The starting design is a nanobody that sits against a helix-and-loop surface of acetyl-CoA carboxylase from Paucilactobacillus. All structures and binding effects described here are computed from models, not measured.

Target: MIETVKQASELIIERLDKAFKPKLHHRYQLMVVDNVYDQTYNFFLDIWHQHNRRRSIPLHSVVTYELQFLEQVINQITANTNLTIVYINFHQQRWPLSQRIIYGRTLDVNKQRKS

Starting nanobody: QVQLQESGGGLVMTGGSLRLSCAVSGRTSSVSAVAWFRQAPGKEREFVSGMRLLTGRTYSADSVKDRFTISRDKTKNTVYLQMNSLKPEDTAVYYCAAVVKFDPGSYPLPDVYNYWGQGTQVTVSS

The predicted pose of the binder on its target:
Amino acid sequence: MIETVKQASELIIERLDKAFKPKLHHRYQLMVVDNVYDQTYNFFLDIWHQHNRRRSIPLHSVVTYELQFLEQVINQITANTNLTIVYINFHQQRWPLSQRIIYGRTLDVNKQRKS
Amino acid sequence: QVQLQESGGGLVMTGGSLRLSCAVSGRTSSVSAVAWFRQAPGKEREFVSGMRLLTGRTYSADSVKDRFTISRDKTKNTVYLQMNSLKPEDTAVYYCAAVVKFDPGSYPLPDVYNYWGQGTQVTVSS
């Protein structure tokens, strides 16, 4: 069946909370990637353990490839968490509802050196 | 705004049980999580247990996770702390707290919570 905004946002928050380990000092942020090749919006949790160790844990792929749907999912997430959200490959598109520009990075995974 | 009112504290014998209630009122739809803290005389305020309201996921301090259970009644906007197998070291004032936006890495920190109740005393005697 077709995923709703509520279903996507609850799943992302649940998986975010599940990845948290309360006894460890971790720094967290959300990363949202516009995958134009697969036509999905991919959500990751970035976790730092100490200064130099960053991991990206996949949380969910939103297959409804509509920016307005994504904006509604993001709004639900930001109502529930203060985590910073980093946007990758959105190329200064505008959010359809708020009309704000999506500031982020452009990443060419084949050209950017990263492990 | 949001108001919190604790109830259910009192005197109980070692090994006994007690259930605390936190009634949440006001703009309750803006609250993303509720937590219980406690403070014994001369000690810092300590995280006990909390719940993210959207999903129902709970978090508990290791010292109590086998004995204390947080739960809620959505219809009454009330969060509960069931305390079993009580020990003298559980003696403290217990506070209910609420936060508008909840981060997984900061849940034990009192400073992130926006609203606080006035506290209810729990005393566990030998």

Residues are numbered sequentially along each chain, not by an antibody scheme. The binder's CDR2 lies across the target helix bearing Ile13, Glu14 and Asp17, while CDR3 follows the target from Thr78 to Leu83 and reaches Leu16 and Phe20. Each mutant is built on the baseline, the best design so far. Swapped residues belong to the binder, and the residues they touch belong to the target.

The first mutant is Arg52Tyr + Asp103Met. Arg52, in CDR2, rests on Ile13, forms a salt bridge with Asp17 and hydrogen-bonds to the Asn80 backbone. Asp103, in CDR3, hydrogen-bonds to Thr81 and the Asn82 backbone and touches Leu83. It would seem that the pair leaves predicted affinity far lower. No reliable pose emerges, plausibly because both swaps remove charged anchors.

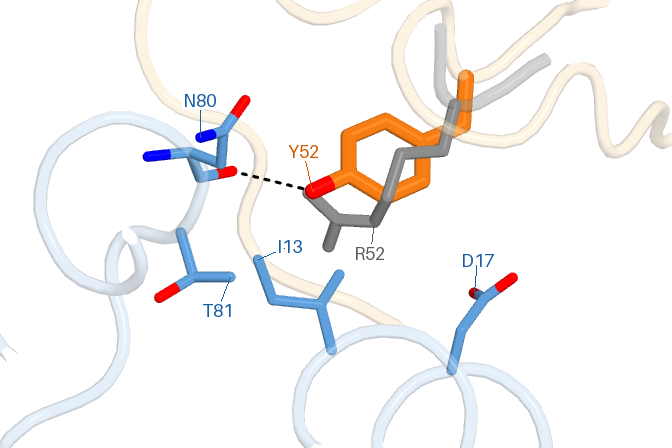
Arg52Tyr near Ile13, Asp17 and Asn80, with the old side chain gray, the new one orange and target residues blue. Dashes in these pictures mark polar contacts in a single prediction; some don't hold up in repeat predictions, and the text doesn't count them.

Ser32Tyr + Asp103Ser changes the same aspartate and a CDR1 serine that leans on Asn80. The variant shows much poorer predicted binding. Its placement is uncertain; tyrosine may crowd Asn80, or serine may fall short of the aspartate's partners.

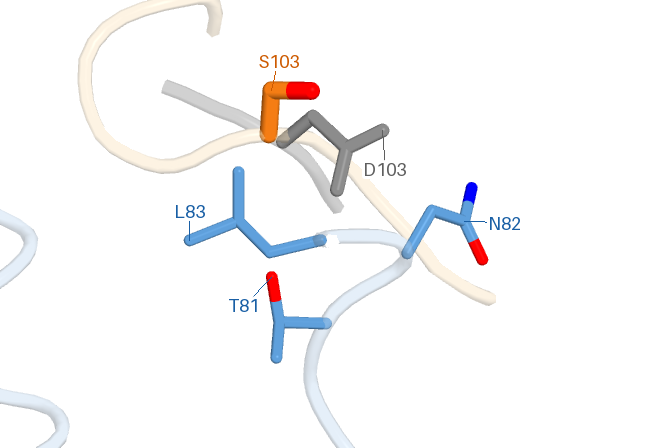
Asp103Ser beside Thr81, Asn82 and Leu83.

Lys101Asn + Tyr107Asp alters CDR3, where Lys101 lies along Thr78 to Asn82 and hydrogen-bonds to the Thr78 backbone. Tyr107 has no lasting contact. The swaps greatly weaken modelled binding, and the complex is left undefined. Asparagine probably cannot match lysine's reach, though Asp107 could also disturb the loop.

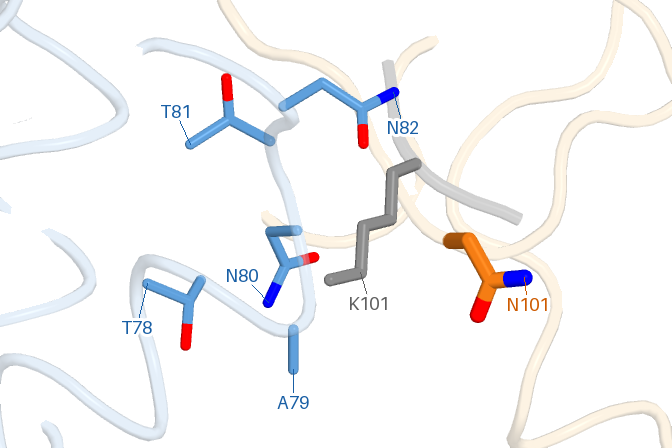
Lys101Asn, overlaid on the earlier pose, along Thr78 to Asn82.

Through Ser32Asn + Gly105Ala, the binder is modified at the serine beside Asn80 and at a CDR3 glycine that grazes Phe20. Its predicted affinity falls steeply. No dependable arrangement is found, and since both residues grow, crowding is one possibility.

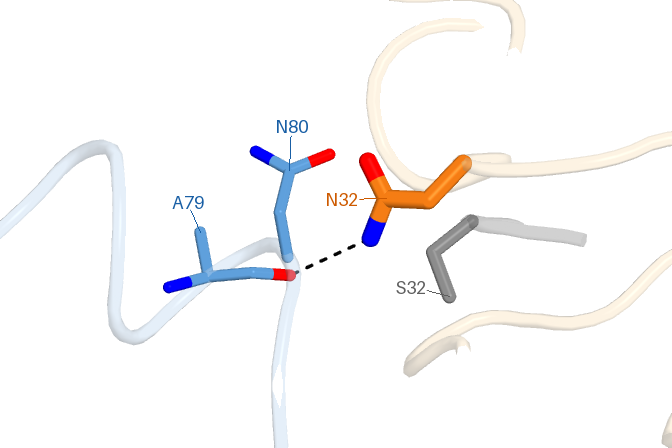
Ser32Asn beside Ala79 and Asn80.

Leu54Asn + Asp103Trp replaces the hydrogen-bonding aspartate and a CDR2 leucine nestled among Glu10, Ile13 and Asn80. Carrying both, the binder is severely impaired in computed binding and has no settled position. Either a less hydrophobic residue at 54 or a bulky ring in place of the carboxylate could be responsible.

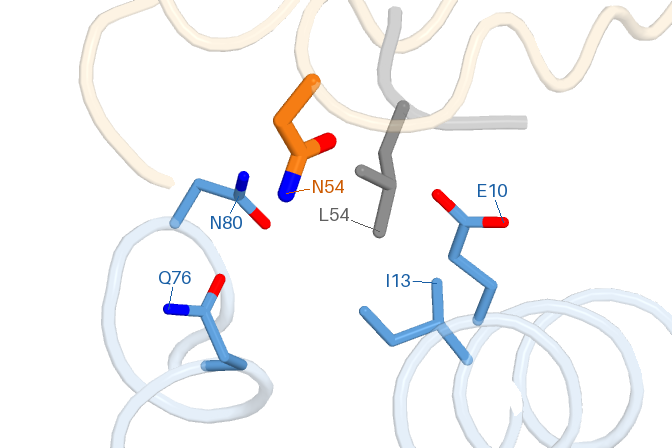
Leu54Asn among Glu10, Ile13, Gln76 and Asn80.

Ser32Gly + Val99Thr removes the side chain next to Asn80 and changes a CDR3 valine with no regular target contact. It would seem that this leaves predicted affinity higher, and the mutant becomes the baseline. Neither new residue holds a contact, but Lys101 gains a hydrogen bond to Asn82. The loops may settle differently, although neither swap can be credited alone.

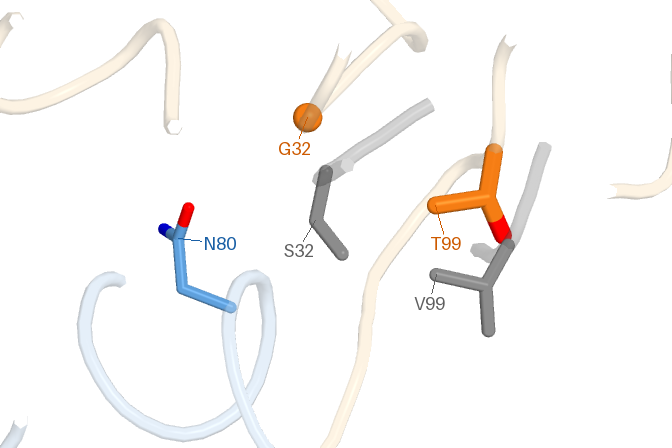
Ser32Gly and Val99Thr, shown with Asn80.

In Phe102Tyr + Pro104Asn, the outgoing CDR3 phenylalanine only brushes Asn80 and Thr81, whereas the proline now sits against Leu16, Phe20 and Leu83. The variant shows far poorer modelled binding, with no trustworthy pose. Asparagine may be ill suited to that hydrophobic patch, and it lacks proline's hold on the backbone.

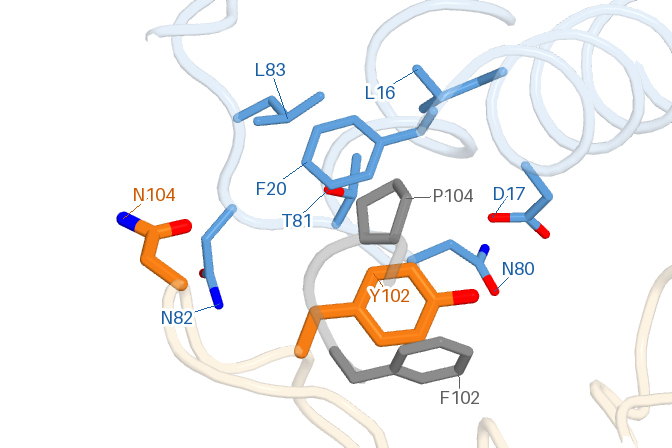
Pro104Asn and Phe102Tyr, overlaid on the earlier pose, near Leu16, Phe20 and Asn80 to Leu83.

Arg57Lys + Phe102Trp enlarges that lightly engaged ring and replaces a CDR2 arginine that forms a salt bridge with Glu14 and lies against Asp17 and Lys18. The pair weakens predicted binding. Trp102 makes a backbone-to-backbone hydrogen bond with Asn80, but Lys57 merely skims Asp17, and the added bond from Lys101 to Asn82 disappears. Positive charge alone appears insufficient to keep the Glu14 bridge.

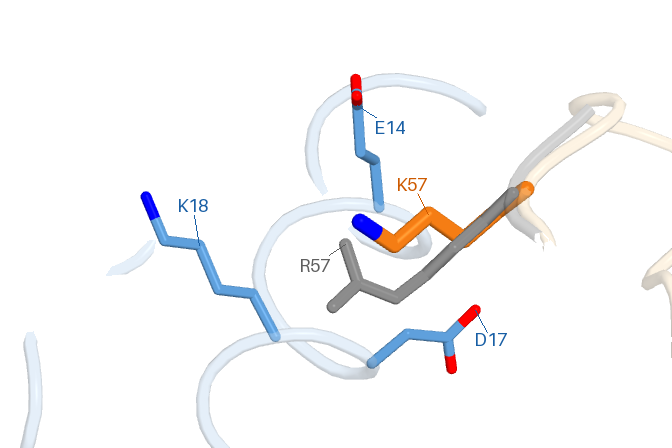
Arg57Lys beside Glu14, Asp17 and Lys18.

Through Arg57Lys + Gly105Leu, the bridging arginine changes again, along with the glycine at the edge of Phe20 and Pro22. Computed affinity drops sharply, and no clear pose remains. Since Lys57 allows one in the preceding mutant, suspicion falls on Leu105, which may not fit the loop.

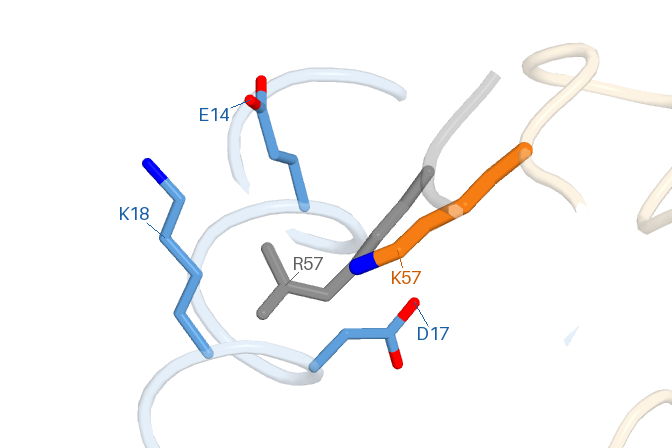
Arg57Lys with Glu14, Asp17 and Lys18.

Leu54Asn + Arg57Asn changes both the leucine on Ile13 and the arginine paired with Glu14. The binder is impaired in predicted binding relative to the baseline. Asn54 leaves Ile13 and just reaches Glu10, Ala79 and Asn80, while Asn57 only glances off the helix. Short, neutral amides seem to replace neither the hydrophobic packing nor the salt bridge.

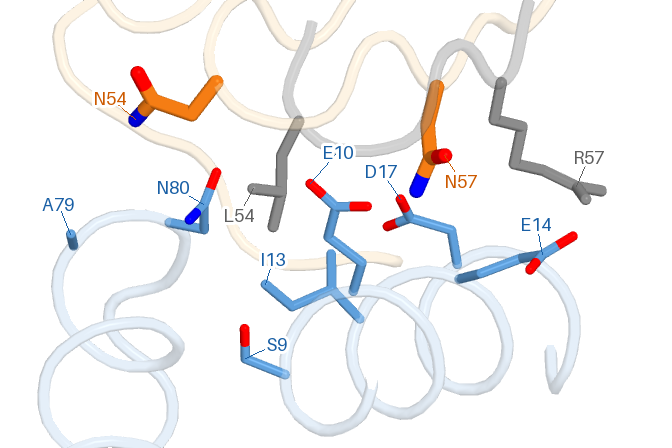
Arg57Asn and Leu54Asn near Glu10, Ile13, Glu14, Asp17 and Asn80.

Phe102Asn + Pro104Ile replaces the ring near Asn80 and the proline on the hydrophobic patch. It would seem that modelled affinity ends up much lower. The binder cannot be placed with confidence, so no contacts explain the loss, though a change in CDR3 shape is conceivable.

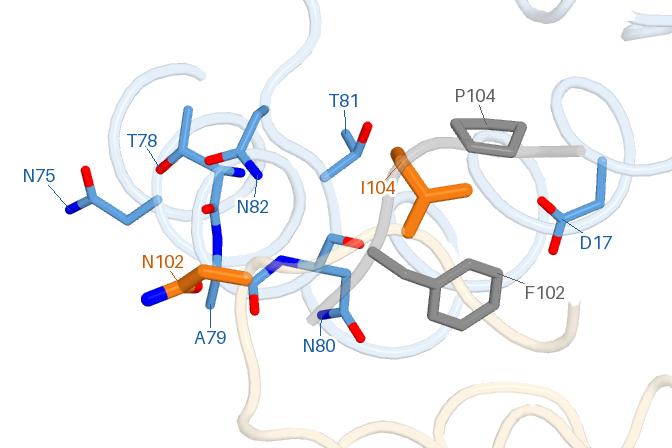
Pro104Ile and Phe102Asn, overlaid on the earlier pose, near Asp17 and Thr78 to Asn82.

Leu54Ile + Phe102Asp moves the branch point of the side chain against Ile13 and puts a charge where phenylalanine skirts Asn80 and Thr81. The variant shows far poorer predicted binding and no convincing pose. Isoleucine's shape and aspartate's need for water are both possible causes.

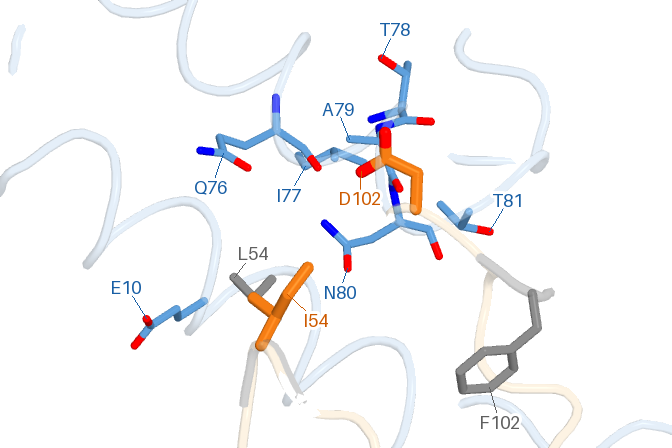
Leu54Ile and Phe102Asp, overlaid on the earlier pose, near Glu10 and Gln76 to Thr81.

Thr55Val + Phe102Gln changes the same phenylalanine and a CDR2 threonine now resting on Glu10, Ile13 and Glu14. The swaps weaken computed binding. Val55 keeps those neighbours and Gln102 bonds backbone to backbone with Asn80, but Arg57 loses its Glu14 bridge and the binder's Tyr59 loses its hydrogen bond to Asp17. A small shift of CDR2 could account for this.

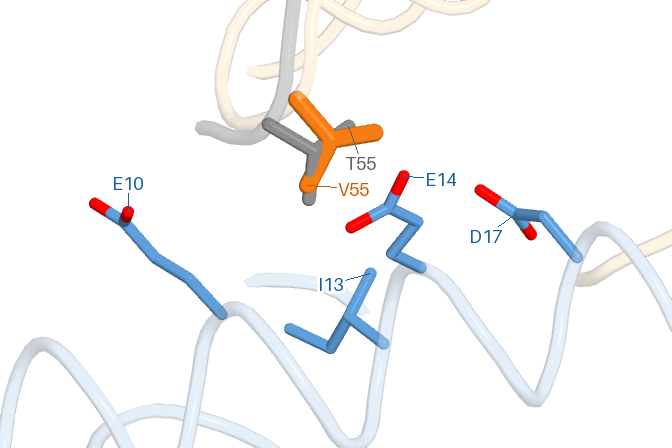
Thr55Val beside Glu10, Ile13, Glu14 and Asp17.

Through Phe102Leu + Pro108Asn, the binder exchanges the ring bordering Asn80 and Thr81 and a CDR3 proline with no persistent contact. Its predicted affinity rises greatly, making this the new baseline. Leu102 forms the backbone bond with Asn80, Asn108 stays free of the target, and Lys101 gives up its hydrogen bond to Asn82. Trp102 and Gln102 make the same backbone bond in weaker mutants, so the contacts do not explain the gain. The two swaps together may help CDR3 adopt a better-fitting shape.

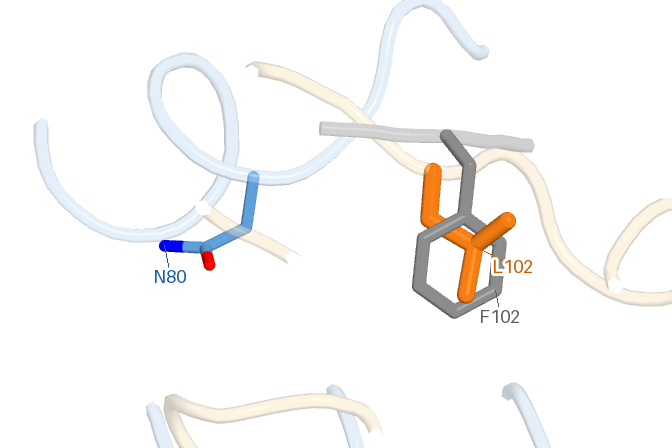
Phe102Leu beside Asn80.

Lys101Arg + Gly105Asp replaces the lysine bonded to the Thr78 backbone and the glycine fringing Phe20 and Pro22. Carrying these swaps, the binder is heavily impaired in modelled binding, and its pose is unresolved. Arginine's broader head may not suit the lysine's site, or position 105 may resist a side chain.

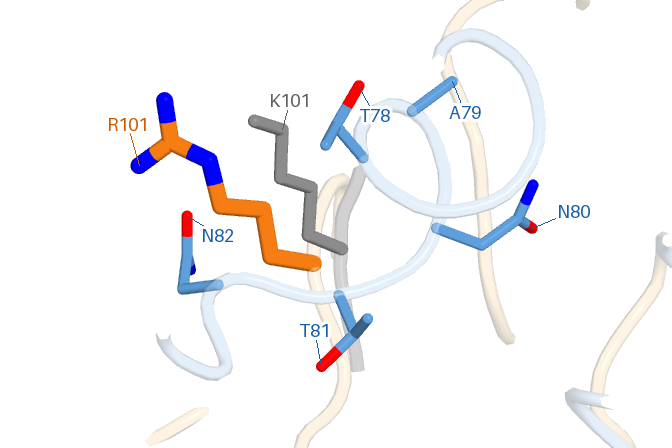
Lys101Arg, overlaid on the earlier pose, along Thr78 to Asn82.

Pro104Ile + Gly105Thr changes the proline on Leu16 and Phe20 together with its neighbouring glycine. It would seem that the pair leaves predicted affinity far lower. Ile104 retains both contacts and Thr105 settles against Phe20 and Tyr28, yet the binder's Arg57, Tyr59 and Asp103 lose their bonds to Glu14, Asp17 and Thr81, respectively. The new packing apparently comes at the cost of polar alignment elsewhere.

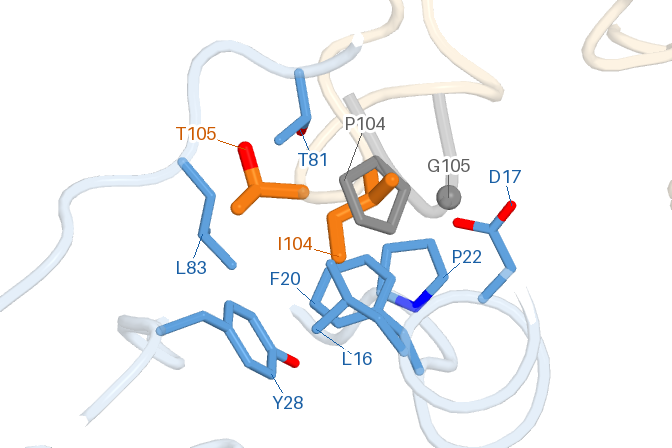
Pro104Ile and Gly105Thr near Leu16, Phe20, Pro22 and Tyr28.

The best design carries Ser32Gly + Val99Thr + Phe102Leu + Pro108Asn. It is predicted to bind far better than the start, with moderate confidence in the modelled interface.

Final nanobody: QVQLQESGGGLVMTGGSLRLSCAVSGRTSSVGAVAWFRQAPGKEREFVSGMRLLTGRTYSADSVKDRFTISRDKTKNTVYLQMNSLKPEDTAVYYCAATVKLDPGSYNLPDVYNYWGQGTQVTVSS

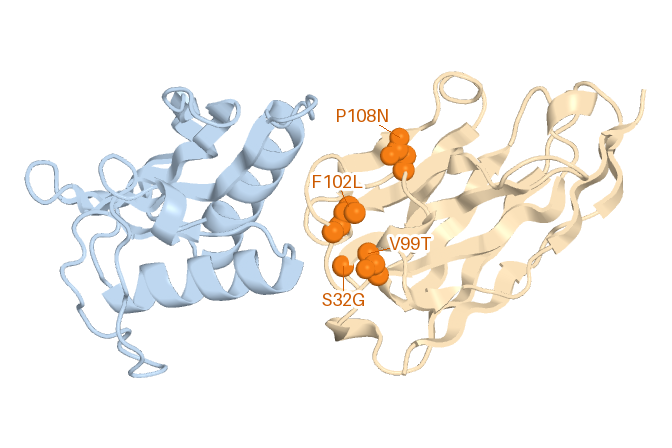
The whole final complex, with the target pale blue, the binder pale orange and side chains that differ from the start as orange spheres.

Against this target, the predictions favor a CDR2 that matches both the acidic and hydrophobic parts of the helix: Arg52 and Tyr59 for Asp17, Arg57 for Glu14, and Leu54 and Thr55 over Ile13. In CDR3 they favor the long Lys101 reaching the Thr78 backbone, the carboxylate of Asp103 at Thr81 and Asn82, and compact Pro104 on Leu16 and Phe20, followed by Gly105. The predicted gains come from changes around these anchors, Gly32 with Thr99 and Leu102 with Asn108. Because every swap is paired, preferences at single positions remain inferences, but the models argue against replacing the charged anchors, enlarging positions 32 or 105, and adding packing at the expense of existing polar bonds.